How do you grip a patch of protein where greasy side chains, polar groups and positive charges sit side by side, spread over helix, loop and strand? That was the problem posed by our target, an excisionase family DNA binding domain-containing protein from Sphingomonadaceae.

Here was the target: MIRKVKSEASVYASTDMVVASPLAVRVPQAVAMLGISRSKLYEFIQSGEIEIVKIGRATLLPVDGLGRFLEKHRNIQNPDA

And here was the starting nanobody: QVQLVESGGALVQPGGSLRLSCAASGFTISNGVLRWYRQAPGKEREWVAGMMDDESYTSYEDSVKGRFTISRDDARNTVYLQMNSLKPEDTAVYYCNVRSSGNYWGQGTQVTVSS

Folding the sequences together gives this model.
């Protein structure tokens, strides 16, 4: 009798979930993800507070860099009770 | 050989104007995010001005808005900072930065605003 073991990899291999886990995004998606204006995002890019990577003419924002940016601002706003 | 070289820093009187230049060689600025920073004595380096790689947006630190203008000349592969209505608090070493496939910095040019 062959026993099948369900793999967590098969759950993550669903084709519909591929777009939910990008390593980097372009500006329009970064705007949507952060919930700030495009002008404000450009200011953070230009000031260096938000990391970018250039590949040819493409401007990409690493998703972990967006996370670090948010975490920096969260720590200021959440004092211990 | 990759290089950014700033020039145009000088001693000027309050209310004066200067134009800084930042000439790039060994790479093109045309696809880069362009930035100017400055560092006053005893202070940390601060961002001053920036331009997106497609020229779609420029931005400035609050204390220089309306007085400074970032621009570029792709034919000369050069970034500029026009500085008007200069104040003693603008005294600093000014650094050019180009973020393209690499992250390139110049050596800086000294601006001194004093009577």

Every structure and binding effect that follows was predicted by computer, not measured in a laboratory. Residues were numbered sequentially along each chain, and all swaps were in the binder.

Round one put tyrosine in place of both Asp53 and Ser100. Asp53, in CDR2, made a salt bridge to the target's Lys54 and a hydrogen bond to its Thr59; Ser100, in CDR3, grazed that lysine. The double mutation severely compromised predicted affinity. No reliable pose emerged. Losing the charge pair plausibly hurt, though either swap could have been responsible.

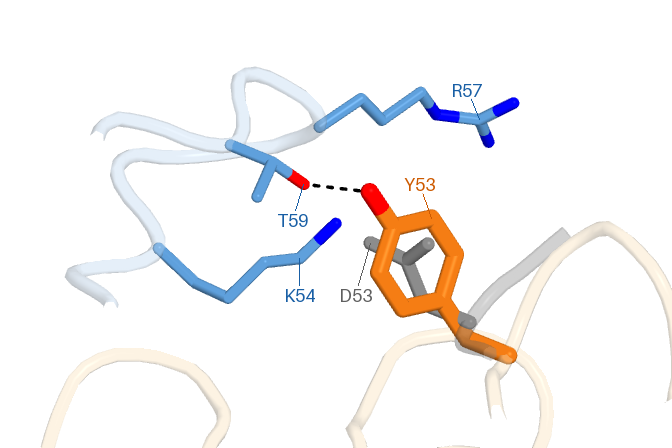
Tyrosine in place of Asp53 beside the target's Lys54, Arg57 and Thr59, with the old side chain gray, the new one orange and target residues blue. These views use one predicted model apiece and draw its polar contacts as dashes; the discussion ignores those that don't recur across predictions.

Round two tried phenylalanine in place of Met52, a CDR2 residue resting against the target's Tyr42, Ile45 and Gln46. The complex was expected to form less readily. Its arrangement was uncertain; perhaps a rigid ring could not follow a surface that flexible methionine could.

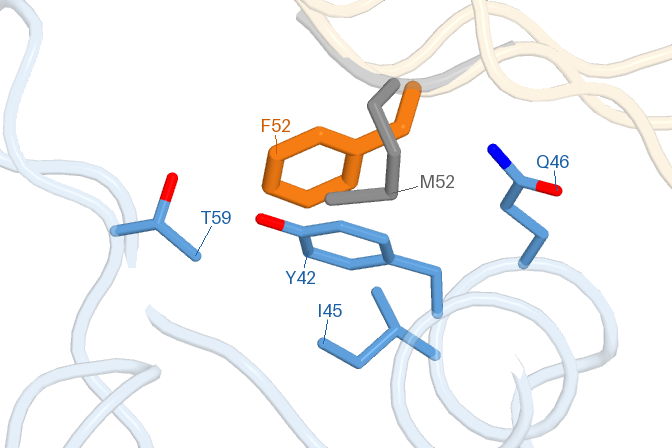
Phenylalanine in place of Met52, with the target's Tyr42, Ile45, Gln46 and Thr59.

Next came tyrosine in place of Gly50 and threonine in place of Ser56, CDR2 residues that brushed the target's Gln46 and Tyr42, respectively. With these in place, the binder was predicted to fall far below the running best. No trustworthy pose remained. I suspected crowding at position 50, but the swaps were not separated.

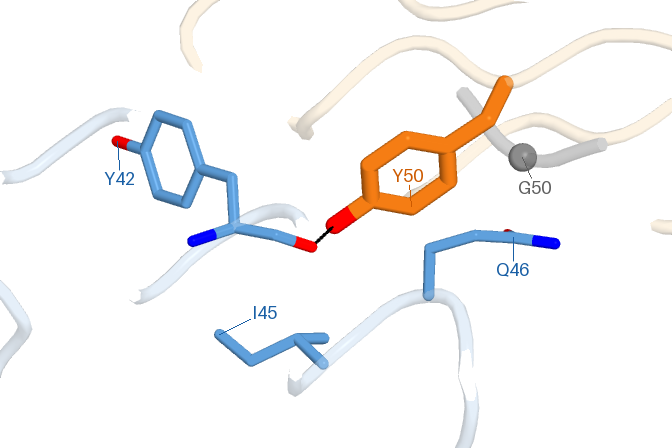
Tyrosine in place of Gly50, with the target's Tyr42, Ile45 and Gln46.

Round four put leucine in place of Arg35 in CDR1, which lay against the target's Gln46 and hydrogen-bonded to the backbone of that residue and Ile45. The mutation sharply reduced computed affinity. The binder found no convincing position. Helix ends commonly expose backbone carbonyls, and leucine had no donors to offer them.

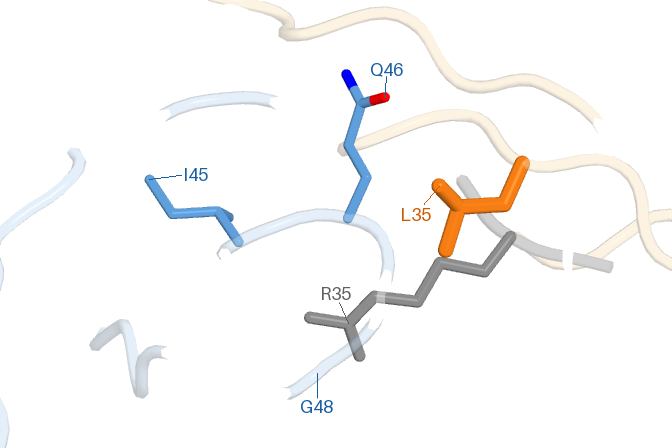
Leucine in place of Arg35, with the target's Ile45, Gln46 and Gly48.

Round five tested serine alone in place of Gly50, that glancing neighbour of the target's Gln46. The complex was expected to form far less readily. No dependable pose appeared, suggesting that even a small side chain lacked room, or disturbed a backbone shape that needed glycine.

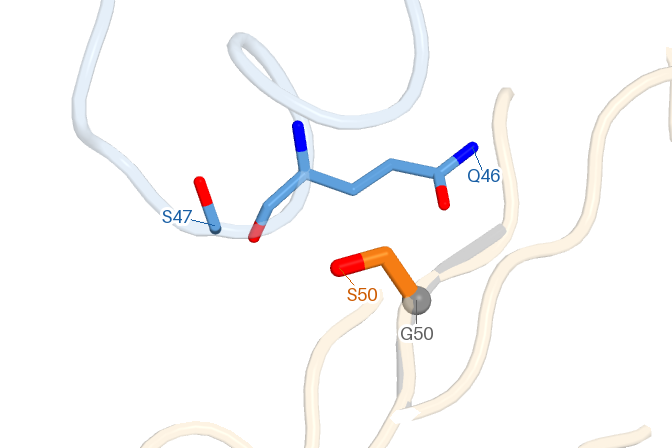
Serine in place of Gly50, laid onto the earlier design's pose, with the target's Gln46 and Ser47.

Round six combined proline in place of Asp53, the partner of the target's Lys54 and Thr59, with tyrosine in place of Ser101, which skimmed the lysine from CDR3. In the prediction, this binder underperformed the running best. The tyrosine settled against the target's Gly56, while proline hardly reached Lys54. The new packing apparently failed to repay the lost salt bridge and hydrogen bond.

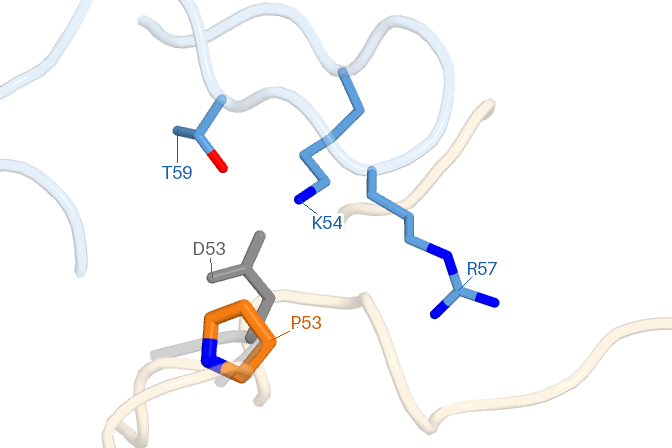
Proline in place of Asp53, with the target's Lys54, Arg57 and Thr59.

Then came threonine in place of Gly50, at the edge of the target's Gln46. This mutation greatly weakened predicted binding. The pose was unresolved, and the branched side chain presumably met the same obstacle as serine.

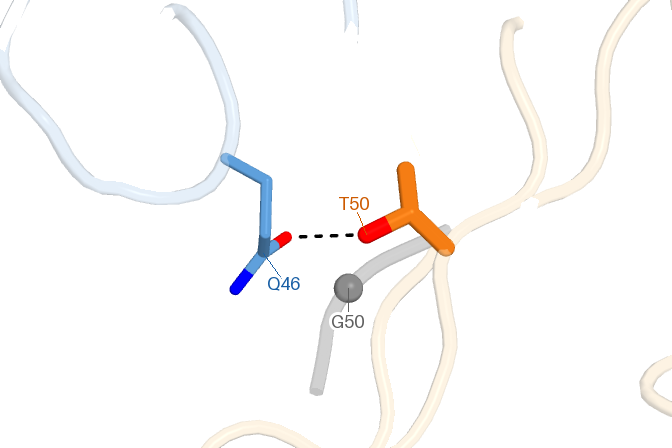
Threonine in place of Gly50, with the target's Gln46.

Round eight paired phenylalanine in place of Val33 with threonine in place of Ser59. Val33, in CDR1, nestled against the target's Gln46 and Ile52; Ser59, in CDR2, hydrogen-bonded to that glutamine. The complex was expected to form much less readily. There was no credible pose, and added bulk at either position might have crowded the glutamine.

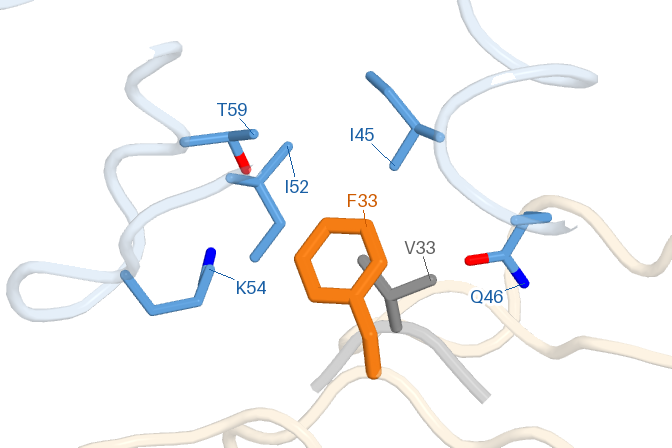
Phenylalanine in place of Val33, with the target's Ile45, Gln46, Ile52, Lys54 and Thr59.

Round nine used serine in place of Gly50 and glutamine in place of Met51, both only lightly touching the target's Gln46. The modelled binder trailed the running best badly. It could not be placed with confidence. Serine alone had done likewise, so this said little about the glutamine.

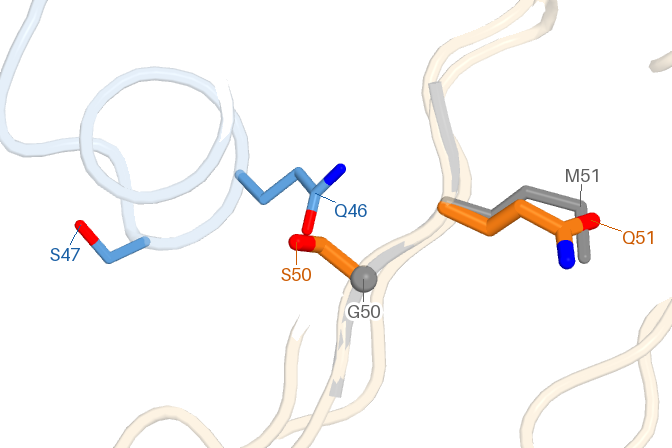
Serine in place of Gly50 and glutamine in place of Met51, laid onto the earlier design's pose, with the target's Gln46 and Ser47.

Round ten put glutamate in place of Asp53, which engaged the target's Lys54 and Thr59. The mutation boosted predicted affinity and was carried forward as the new running best. Glutamate kept both interactions and added packing and a backbone hydrogen bond with the target's Arg57. The binder's Ser30 also bonded to that arginine, and its Asn31 met the target's Gly56. One extra carbon seemed to seat the acid better against this basic loop, even though the binder's Tyr57 left the target's Ser39 and its Arg72 came near the like-charged target Arg57.

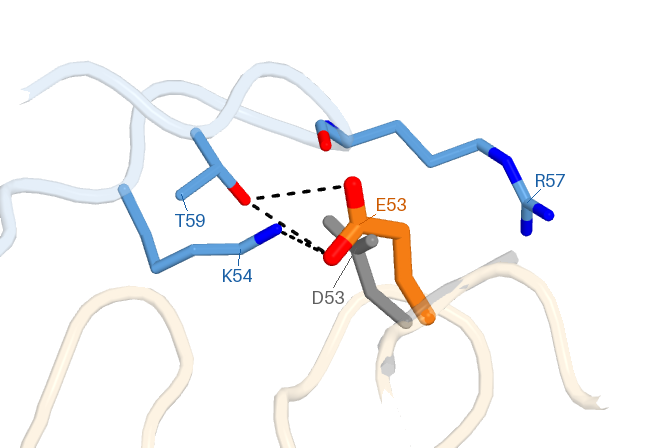
Glutamate in place of Asp53, with the target's Lys54, Arg57 and Thr59.

Round eleven tried phenylalanine in place of Glu55, a CDR2 residue with no lasting target contact. The complex was expected to form far less readily. The ring found no steady partner either. The binder's Tyr57 reached the target's Arg38, but hydrogen bonds from the binder's Tyr37 and Glu53 to the target's Ser47 and Arg57, respectively, disappeared. Local contacts did not explain this; losing negative charge near a basic surface may have mattered.

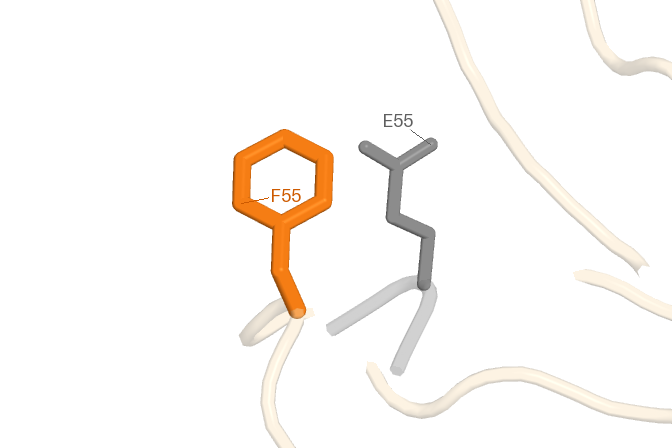
Phenylalanine in place of Glu55, with no target residue close enough to be drawn.

Round twelve brought leucine in place of Gly50 and arginine in place of Ser100, which sat at the fringes of the target's Gln46 and Lys54, respectively. With both in place, the binder was predicted to lag far behind the running best. No clear pose survived. Filling position 50 was again suspect, and arginine might also have repelled the lysine.

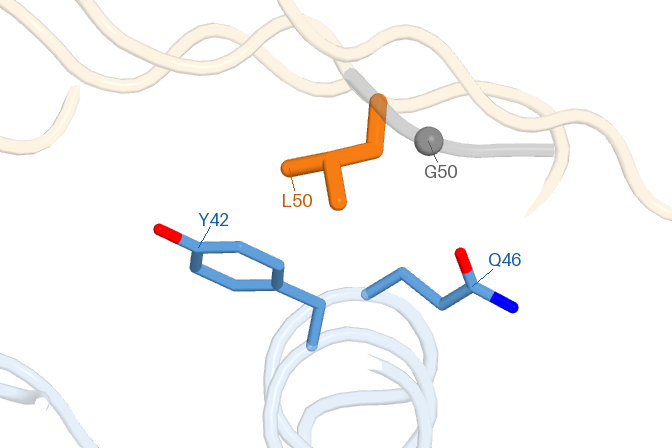
Leucine in place of Gly50, with the target's Tyr42 and Gln46.

Round thirteen put tyrosine in place of Arg35, which held the target's backbone at Ile45 and Gln46, and arginine in place of Ser59, which bonded to the target's Gln46 and now leaned on its Glu43. The pair cut computed affinity steeply. The geometry was undetermined, but disrupting two hydrogen-bonding partners of one glutamine seemed a likely cause.

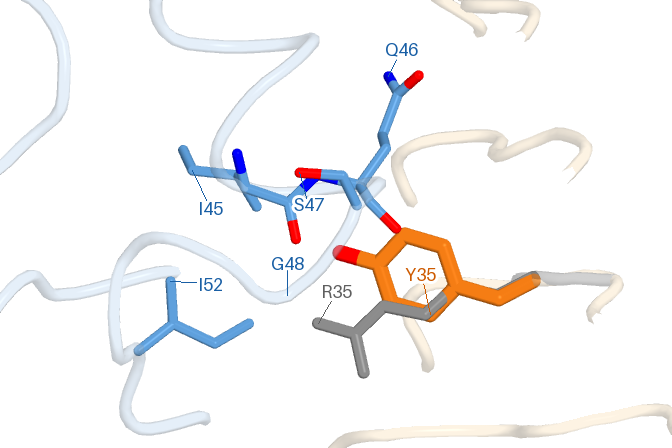
Tyrosine in place of Arg35, laid onto the earlier design's pose, with the target's Ile45, Gln46, Ser47, Gly48 and Ile52.

Round fourteen tested methionine in place of Val33, which touched the target's Gln46 and Ile52, and glycine in place of Arg35, the donor to the helix end. The complex was expected to form much less readily. No firm pose emerged. Removing the arginine could have sufficed, leaving methionine's effect unknown.

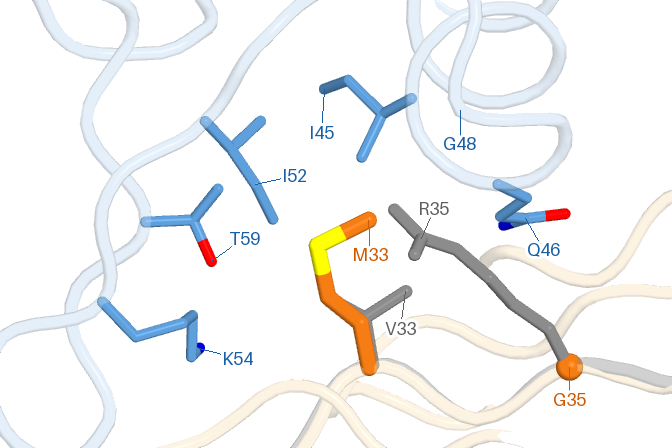
Methionine in place of Val33 and glycine in place of Arg35, laid onto the earlier design's pose, with the target's Ile45, Gln46, Ile52 and Lys54.

Round fifteen put leucine in place of Gly32, a CDR1 residue just within reach of the target's Lys54. The modelled binder underperformed the running best. Leucine lay against the lysine, and the binder's Val33 reached the target's Ile45. However, the binder's Ser30, Asn31 and Trp47 lost contacts with the target's Arg57, Gly56 and Glu43, respectively, suggesting that the bulk displaced CDR1.

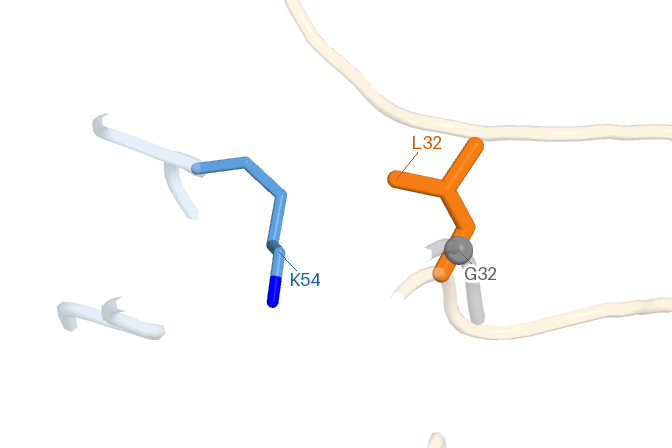
Leucine in place of Gly32, with the target's Lys54.

Round sixteen combined arginine in place of Tyr57 with lysine in place of Arg99. Tyr57, in CDR2, rested on the target's Tyr42 and made a backbone hydrogen bond with its Gln46; Arg99, in CDR3, lay against the target's Ile52 and bonded to its backbone. The double mutation raised predicted affinity, and both swaps were kept. Arginine preserved the tyrosine's contacts, while lysine retained only the packing. The binder's Val33 gained the target's Ile45, but its Ser30 and Glu53 lost their backbone hydrogen bonds with the target's Arg57. These contacts did not clearly explain the gain, and neither swap could claim it alone.

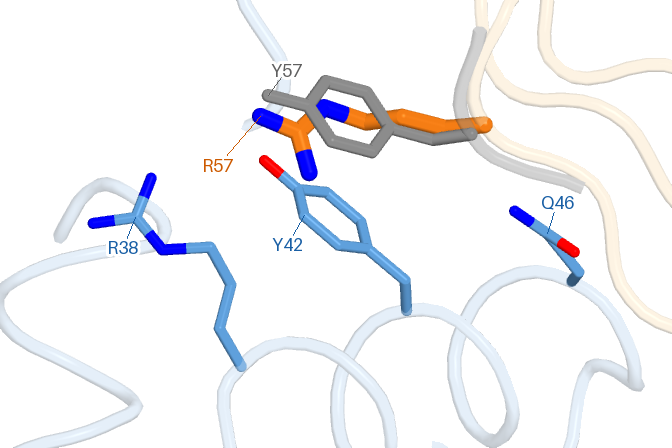
Arginine in place of Tyr57, with the target's Arg38, Tyr42 and Gln46.

The overall best therefore carried Glu53, Arg57 and Lys99. It was predicted to bind far better than the starting nanobody, with moderate confidence in its interface.

Its sequence was: QVQLVESGGALVQPGGSLRLSCAASGFTISNGVLRWYRQAPGKEREWVAGMMEDESRTSYEDSVKGRFTISRDDARNTVYLQMNSLKPEDTAVYYCNVKSSGNYWGQGTQVTVSS

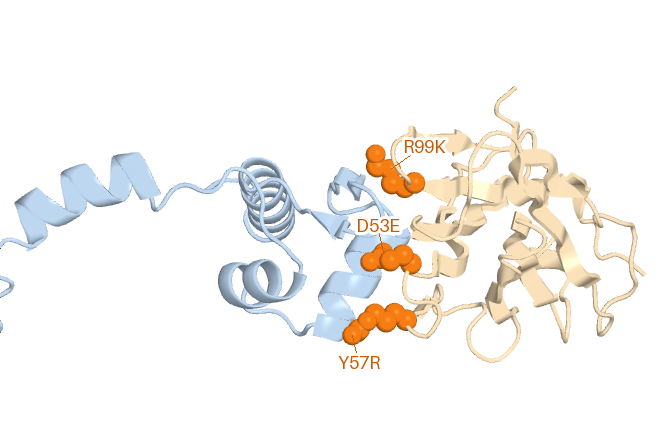
The final complex, with the target pale blue, the binder pale orange and side chains that differ from the start as orange spheres.

So what did this target want? The predictions favored a close fit around its Gln46 and the neighbouring helix end: arginine donating hydrogen bonds from binder position 35, glycine at 50 and flexible methionine at 52. Val33 and Ser59 completed the binder's fit, although neither was changed alone, and its untested framework residues Tyr37 and Trp47 bonded to the target's backbone.

Facing the target's Lys54 and Arg57, the predictions favored an acid at binder position 53, glutamate over aspartate, with Glu55 retained nearby. They also favored the binder's Arg57 and Lys99 as a pair, lying against the target's Tyr42 and Ile52. They argued against any tested side chain at binder position 50, bulk at 32, a phenyl ring at 52 or 55, and giving up hydrogen bonds or a salt bridge for greasy contact.